Target: a prophage protein from Bacillota, with the sequence MLKTNKSITLTGYSIIENKQVAYMNATISTDGGNVGSVTRSIQNQELYNANKVEVRADMDAFDKQLYAIEDELVGGATSEA

Starting antibody Fv, numbered sequentially along each chain: VH: EVQLVQSGAEVKKPGASVKVSCKASGYALTAHHLHWVRQAPGQGLEWIGGINPADGETVYRRKFQGRVTMTADTSTSTVYMELSSLRSEDTAVYYCAREEFLKGLDVWGQGTLVTVSS VL: DVQVTQSPSSLSASVGDRVTITCRSSQSVQNENGNELLSWYLHKPGKAPQLLIYEADVRESGVPDRFSGSGSGTDFTLTISSLQPEDFATYYCMQSNDSPWTFGQGTKVEIK

Structure prediction before any mutation:
């Protein structure tokens, strides 16, 4: 018997001076539109400390994209990607 | 607009239980941990515990372990806190609050007064 | 548990005064990456607490620039450079590096 699960993984980076400064990752189930745990980490502390406004704006932009994906899946009801 | 809206005030007798709800809107409930904090009359803020709505995992402050249960209903974007075996010292305003990365608690519910009296 | 102690417990001040509140933790609130997981809140009776400062020294969006935070490790300070009528409230610091999360006991700022 074939059993399948489908999900979307969104991965994002905040890039400052061509370096990865922050990492974001989330998984969204396409079956129910549920966002799983969101992982965030700072990968370059010195550049984060000097650029907090831009890095946090990138994290906010990731969140907006994530919520838009969730809204489309819930609003689409039972739709498959 | 991110909001946390809590259920209304409760009056309870000692030994009873209370269940307070916290409905999230404007963000994905499962994207953030959610915490409960209370303030008894004349006292400071006291952290009770938190829940990850994505998987239901909880952490409780030791003094509440065994009396508190936090649950999440992702279908209604609502988190619940139930406190059992109520005592008069549990009289407090109970807040839910959203955890934001490296910030602590950035969005708070309006609070729910729970009064425990005979 | 990480104990967090505020000083003073209360103070009286006039509009325009500079106010300084200290917060001391029993152990470092710095995470493995060096982020100071200490935040400051304003709380008025009948209202929800409001985040003012996070990561020890970063103002939350919409918080006036008369509020500033400083410190590292175990010793932290909230400063209000010129007290306004709306600033009379109780202030709390909180550490969020270790479970359980712990608040200071609060500092009540009263009108003189």
């Amino acid at each position: 018997m074939l059993k399948t699960n489908k999900s979307i993984t969104l991965t994002g980076y905040s890039i400052i001076e061509n370096k990865q400064v922050a990492y974001m990752n989330a998984t969204i189930s396409t079956d129910g539109g549920n966002v799983g745990s969101v992982t965030r980490s700072i990968q370059n502390q010195e550049l984060y400390n000097a650029n907090k406004v831009e890095v946090r704006a990138d994290m906010d932009a990731f969140d907006k994209q994530l919520y838009a994906i969730e809204d489309e899946l819930v609003g689409g009801a039972t739709s498959e990607a | 607009e991110v909001q946390l809206v809590q259920s209304g005030a409760e009056v309870k007798k000692p030994g009873a239980s209370v269940k307070v709800s916290c409905k999230a809107s404007g963000y994905a409930l499962t994207a953030h941990h959610l915490h409960w904090v209370r303030q008894a009359p004349g006292q400071g803020l006291e952290w009770i515990g938190g829940i990850n709505p994505a998987d239901g995992e909880t952490v409780y402050r030791r003094k509440f372990q065994g009396r508190v249960t936090m649950t999440a209903d992702t279908s209604t974007s609502t988190v619940y806190m139930e406190l059992s075996s109520l005592r008069s010292e549990d009289t407090a305003v109970y807040y839910c609050a959203r955890e934001e990365f490296l910030k602590g608690l950035d969005v708070w519910g309006q609070g729910t007064l729970v009064t425990v009296s005979s | 548990d990480v104990q967090v102690t505020q000083s003073p417990s209360s103070l009286s001040a006039s509009v325009g005064d500079r106010v300084t509140i200290t917060c001391r933790s029993s152990q470092s609130v710095q995470n493995e990456n060096g982020n100071e997981l200490l935040s400051w809140y304003l709380h008025k009776p009948g209202k929800a607490p409001q985040l003012l400062i996070y990561e020890a020294d970063v103002r939350e969006s919409g918080v006036p620039d008369r509020f500033s935070g400083s410190g590292s490790g175990t010793d932290f300070t909230l400063t209000i450079s010129s007290l306004q009528p709306e600033d009379f409230a109780t202030y709390y610091c909180m550490q969020s590096n270790d479970s359980p999360w712990t608040f200071g006991q609060g500092t009540k700022v009263e009108i003189k």

All structures here were computed rather than measured, so every effect on binding is a prediction.

## Heavy A28V

The first mutant carried heavy A28V in CDR-H1, and its predicted binding was stronger than that of the starting design. Alanine had rested against target V35 and Y67. Valine kept both contacts and also reached target E70, while heavy A54 gained a contact with target S37. The branched side chain probably filled a little more of the space between the target's loop and helix. This mutant became the reference, the best design so far and the basis for subsequent edits.

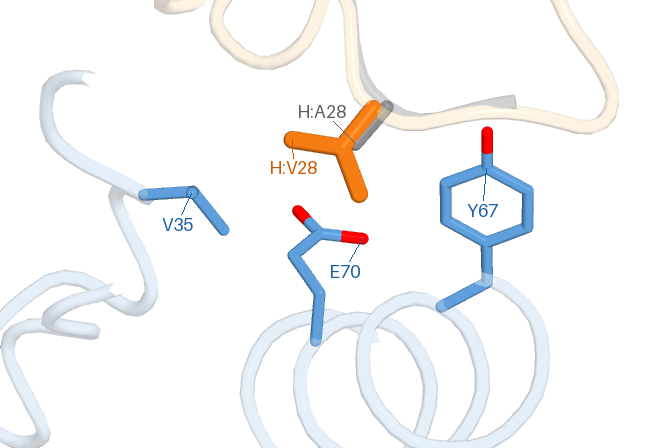
Heavy A28V is shown with the old side chain in gray, the new one in orange, and target V35, Y67 and E70 in blue. In every panel, a dashed line is a polar contact in that particular model; the description keeps to bonds found in a majority of the models.

## Heavy F101V

With heavy F101V in CDR-H3, the modelled interface deteriorated. Phenylalanine had lain across target R40, S41 and I42 on a strand and M59 on a helix. Valine lost all of these contacts, retaining only the backbone hydrogen bond to target R56, and was presumably too short to span the same surface. A few contacts formed elsewhere, but heavy Y27 and H32 both lost their hold on target Y67. The edit was dropped.

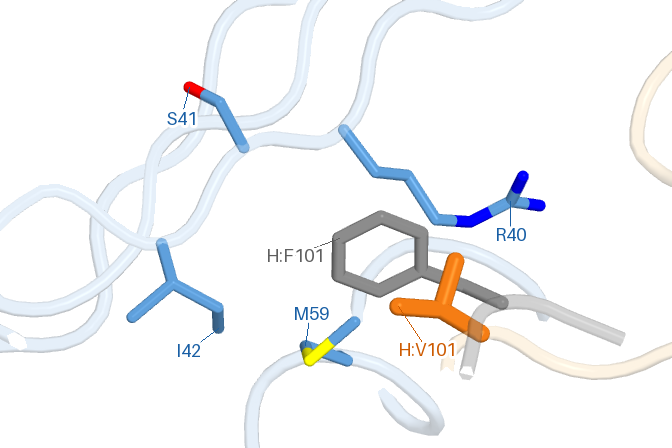
Heavy F101V is shown with target R40, S41, I42 and M59.

## Light E55K

Light E55K, in CDR-L2, was far inferior to the reference by the score. The glutamate had formed salt bridges with target K52 and R56, and had both leaned on and hydrogen-bonded to target Y48. The mutant could not be placed reliably on the target, so its contacts were unknown. A likely cause was that lysine put a positive charge beside the two basic residues that glutamate had attracted. The reference kept light E55.

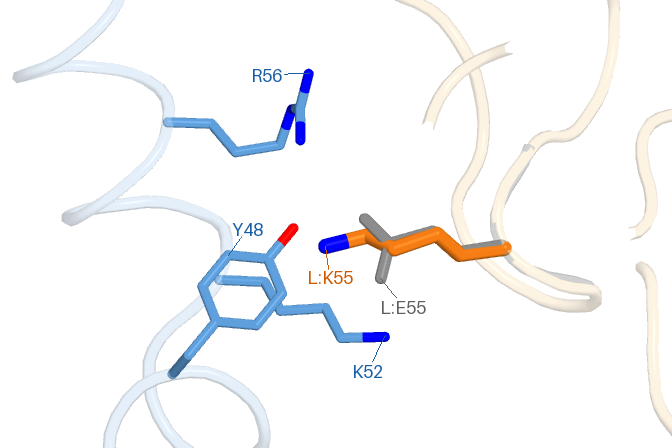
Light E55K is laid onto the reference pose beside target Y48, K52 and R56.

## Heavy G26V and light E55R

This mutant combined heavy G26V in CDR-H1 with light E55R, and predicted binding was much weaker. In the reference, heavy G26 had only grazed target Y67, whereas light E55 had engaged target Y48, K52 and R56. No trustworthy bound structure emerged for the mutant. Charge reversal was the probable cause, given the similar result with lysine alone, although harm from replacing the flexible glycine could not be excluded. Neither edit was kept.

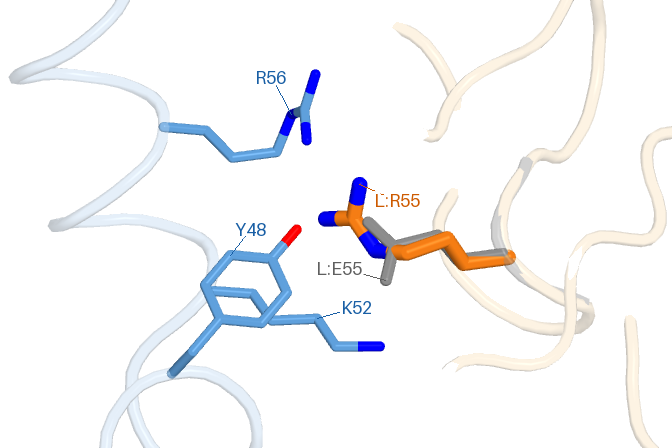
Light E55R is superimposed on the reference pose with target Y48, K52 and R56.

## Heavy D106G and light N31D

Heavy D106G in CDR-H3 and light N31D in CDR-L1 were made together, and the modelled interface improved. Neither position touched the target consistently before or after. Elsewhere, heavy H32 lost its hydrogen bond to target Y67, and heavy E100 lost both a salt bridge with target R56 and a potentially repulsive approach to target D63. These mixed changes did not explain the gain, and this mutant alone could not assign it to either edit. Both were carried into the new reference.

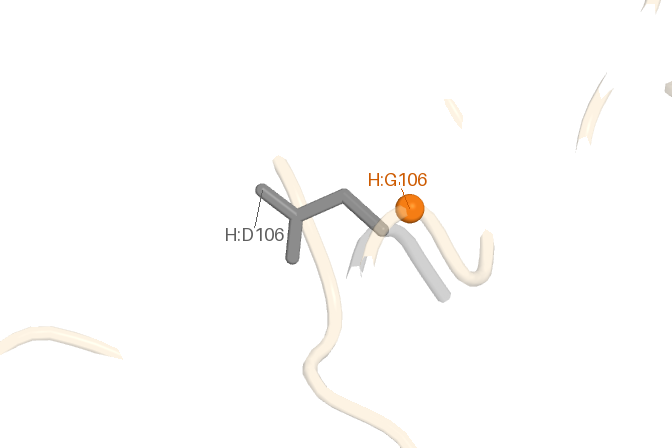
Heavy D106G is shown with no target residue close enough to be drawn.

## Heavy V28W

Heavy V28W left predicted binding about the same. Valine had contacted target V35, Y67 and E70. Tryptophan gave up V35 but spread over target I28, G36, V38, L66, Y67 and E70, with a hydrogen bond to E70 and a backbone hydrogen bond to Y67.

Around it, heavy T30 moved its hydrogen bond from the backbone of target V35 to that of G36, heavy A31 lost its backbone hydrogen bond to target R40, and heavy A54 left target S37. The large ring may have cost its neighbours about as much as it gained. Valine stayed in the reference.

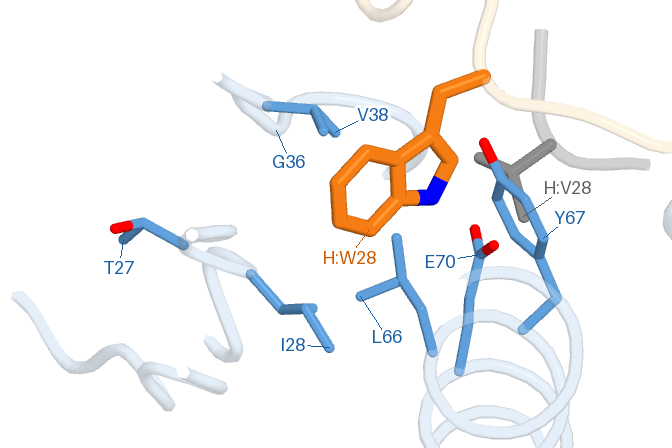
Heavy V28W is shown among target T27, I28, G36, V38, L66, Y67 and E70.

## Heavy R98L

The mutant with heavy R98L, at the base of CDR-H3, was inferior by the score. Arginine had made only glancing contact with target Y67, and leucine made no lasting contact, while heavy H32 regained its hydrogen bond to that tyrosine. The contacts did not account for the decline. Arginine here often supports the shape of CDR-H3, which may have mattered. The edit was discarded.

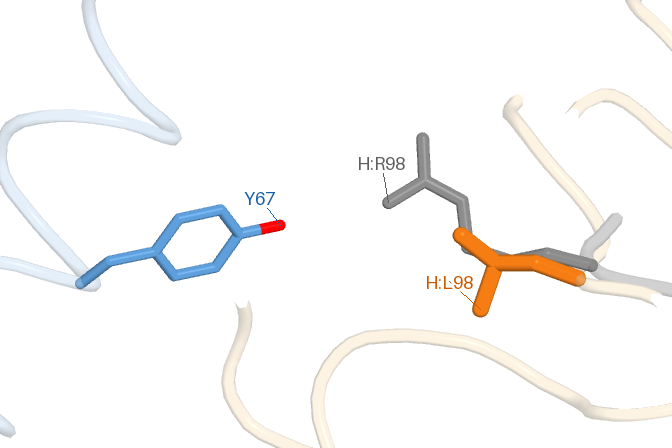
Heavy R98L is shown near target Y67.

## Light N35L

After light N35L in CDR-L1, the modelled interface deteriorated sharply. Asparagine had hydrogen-bonded to target Q45. Leucine instead sat against target Q45 and Y48, and heavy L102 picked up target I42. Because a leucine side chain cannot hydrogen-bond, the result suggested that this spot needed a polar partner more than added hydrophobic contact. The reference was unchanged.

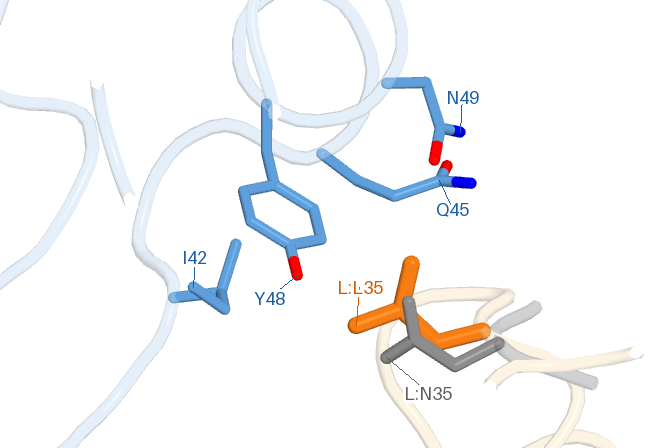
Light N35L is shown with target I42, Q45, Y48 and N49.

## Heavy A31D

Heavy A31D in CDR-H1 gave weaker predicted binding. Alanine had made a backbone hydrogen bond to target R40. Aspartate lost that bond, touched target V38 and brought its negative charge close to target E70.

Nearby contacts also shifted. Although some new ones formed, heavy V28 came away from target V35 and Y67, and heavy T30 lost its hydrogen bond to the backbone of target V35. Both added bulk and charge repulsion could have unsettled the loop. Alanine was retained.

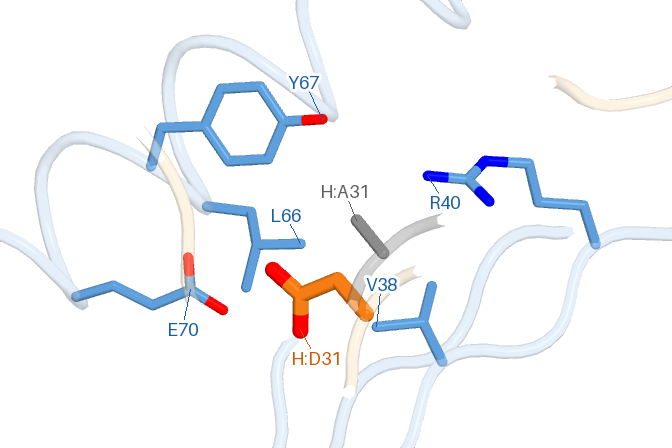
Heavy A31D is shown with target V38, R40, L66, Y67 and E70.

## Heavy K103R and light V58A

Pairing heavy K103R in CDR-H3 with light V58A in CDR-L2 produced a mutant that was far inferior by the score. Arginine, like the lysine before it, lay against target R56 despite their shared positive charge. Light V58 had pressed against target K52, which alanine scarcely reached. Lost contact with that lysine or a bulkier cation beside target R56 might have been responsible, but the edits were never tested separately. Both were dropped.

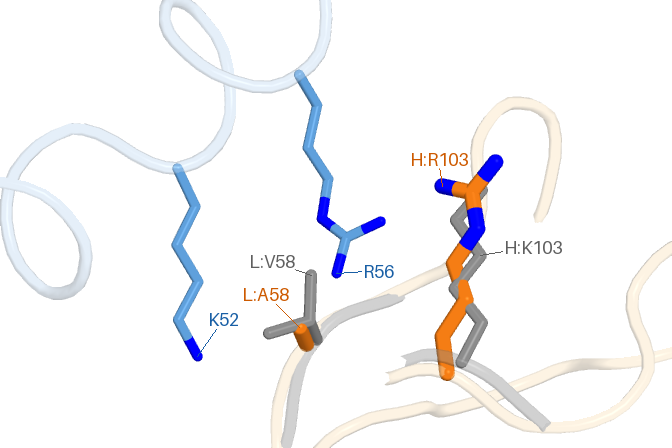
Heavy K103R and light V58A are shown with target K52 and R56.

## Heavy Y27F and light N35D

With heavy Y27F in CDR-H1 and light N35D in CDR-L1, predicted binding was weaker. Each new residue preserved the old contact: phenylalanine lay against target Y67, and aspartate hydrogen-bonded to target Q45. Heavy H32 and R98 gained hydrogen bonds to target Y67 and heavy T30 settled against target V35, but light E55 lost its salt bridge with target R56. That loss may have outweighed the gains, though it could not be traced to one edit. Neither was carried forward.

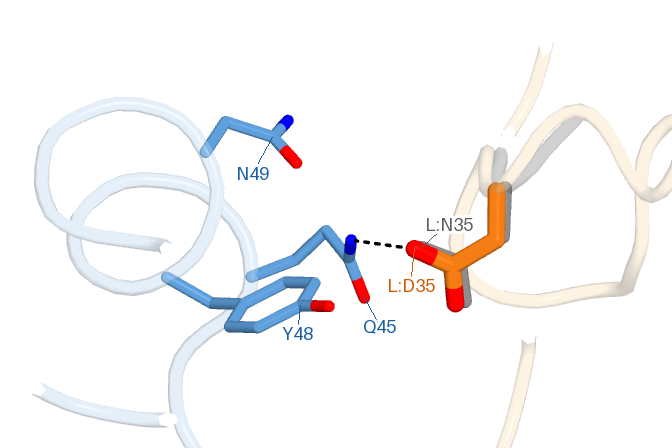
Light N35D is shown with target Q45, Y48 and N49.

## Light N33L

Light N33L, in CDR-L1, proved inferior to the reference by the score. Asparagine had only brushed target Q45, whereas leucine made fuller contact with it. As with light N35L, placing a hydrophobic side chain against this glutamine did not help, perhaps because the polar surface was better left in contact with water or polar groups. The asparagine stayed.

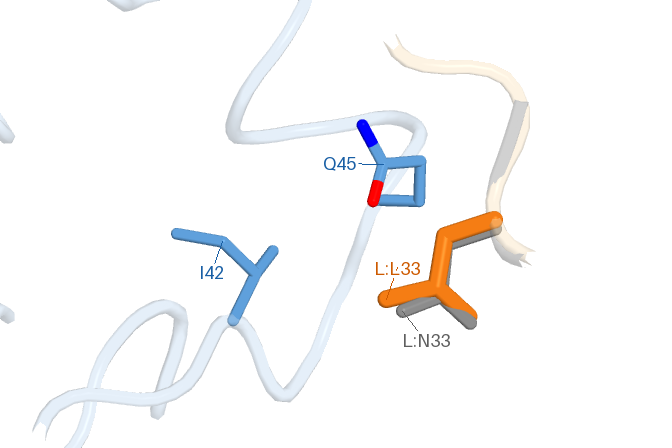
Light N33L is shown beside target I42 and Q45.

## Heavy H32N

Heavy H32N in CDR-H1 was superior by the score. In the reference, histidine had made only marginal contact with target R40, D63 and Y67. Asparagine remained at the fringe of R40 and Y67 and no longer reached D63. A smaller polar residue may have been easier to accommodate, but such faint contacts gave no firm explanation. This mutant became the reference.

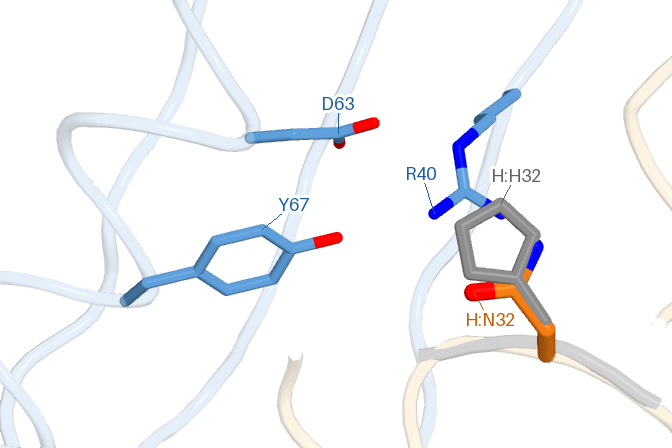
Heavy H32N is shown with target R40, D63 and Y67.

## Heavy L29F and light Q30R

The combination of heavy L29F in CDR-H1 and light Q30R in CDR-L1 was about level with the reference by the score. Neither position had a stable contact with the target in either design. Heavy V28 gained a contact with target L66 while heavy Y27 lost its contact with target Y67, changes that may have offset each other. The edits were not adopted.

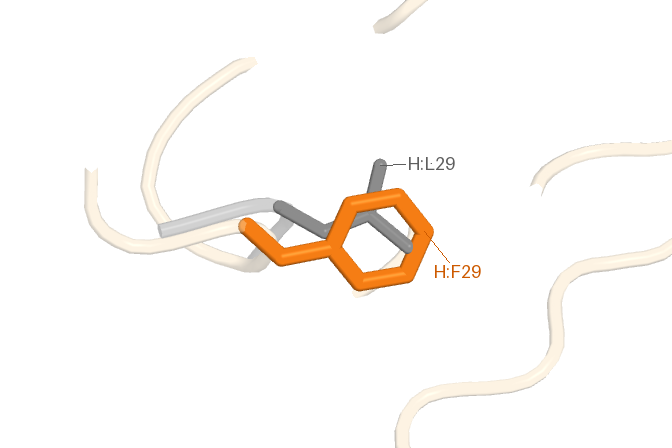
Heavy L29F is shown with no target residue within drawing range.

## Heavy F101R

Heavy F101R made predicted binding much weaker. Phenylalanine had covered target R40, S41, I42 and M59, but the arginine mutant yielded no dependable binding geometry from which to read new contacts. In the old pose, its charge would have faced a partly hydrophobic patch flanked by target R40 and R56. Together with the valine result, this suggested a need for a large, uncharged side chain. The reference kept phenylalanine.

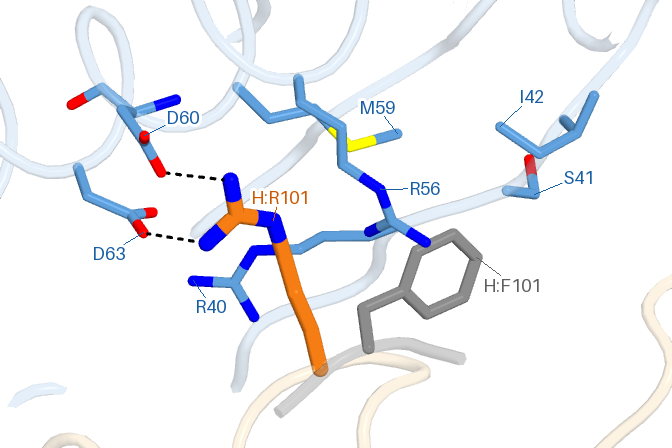
Heavy F101R is shown with target R40, S41, I42, R56, M59, D60 and D63.

## Light D31N

Light D31N restored the starting residue at this CDR-L1 position, and the modelled interface deteriorated. Neither residue contacted the target steadily, but the reversion cost light N35 its hydrogen bond to target Q45. Aspartate may therefore have acted indirectly, by positioning the loop. This mutant isolated one half of the earlier paired edit and supported a benefit from light N31D, while leaving the role of heavy D106G unresolved. Aspartate was retained.

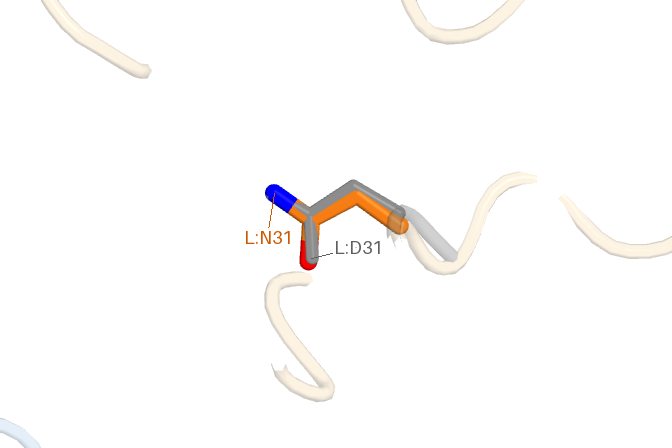
Light D31N is shown with no target residue near enough to appear.

## Heavy A31L

The heavy A31L mutant was inferior by the score. Leucine preserved alanine's backbone hydrogen bond to target R40 and added contacts with target V35, V38, D63, L66 and Y67, so the contacts alone did not explain the outcome. Since aspartate had also fared worse, the position may have had comfortable room only for a small side chain. The edit was not kept.

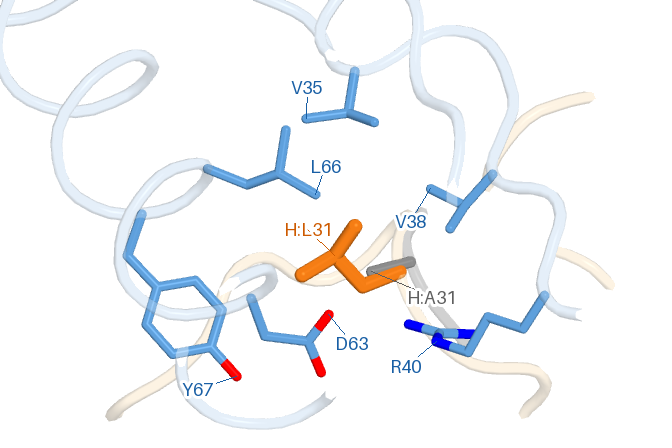
Heavy A31L is shown among target V35, V38, R40, D63, L66 and Y67.

## Final design

The best design overall was the reference established by heavy H32N, which also carried heavy A28V, heavy D106G and light N31D. It was far superior to the starting design by the score, and its interface was predicted with moderate confidence.

Final sequence: VH: EVQLVQSGAEVKKPGASVKVSCKASGYVLTANHLHWVRQAPGQGLEWIGGINPADGETVYRRKFQGRVTMTADTSTSTVYMELSSLRSEDTAVYYCAREEFLKGLGVWGQGTLVTVSS VL: DVQVTQSPSSLSASVGDRVTITCRSSQSVQDENGNELLSWYLHKPGKAPQLLIYEADVRESGVPDRFSGSGSGTDFTLTISSLQPEDFATYYCMQSNDSPWTFGQGTKVEIK

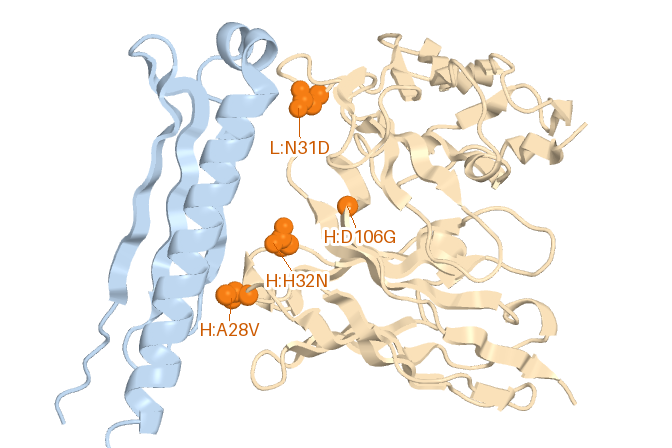
The final complex is shown with the target in pale blue, the binder in pale orange and the side chains that differ from the start as orange spheres.

## What the predictions favored

The predictions favored a large, uncharged side chain at heavy 101, where phenylalanine bridged target R40, S41, I42 and M59. They also favored an acidic residue at light 55, where glutamate paired with target K52 and R56 and hydrogen-bonded to Y48. Around these, heavy L102 met target Y48, light V58 met target K52, and light Y54 and heavy K103 met target R56, although none of those binder residues was edited alone.

In CDR-H1, the preference was for a hydrophobic residue at heavy 28 against target Y67 and E70, with valine sufficient and tryptophan no better, along with alanine at heavy 31 and asparagine at heavy 32. In CDR-L1, it was for polar residues: asparagine at light 33 and 35 near target Q45, with aspartate at light 31 apparently giving indirect support.

The predictions argued most clearly against a positive charge at light 55 or heavy 101 and against leucine at light 35. They also disfavored shrinking heavy 101, enlarging heavy 31, and placing leucine at light 33 or heavy 98. Extra contact alone was a poor guide to predicted binding, which appeared to depend more on matching each site's size, charge and polarity.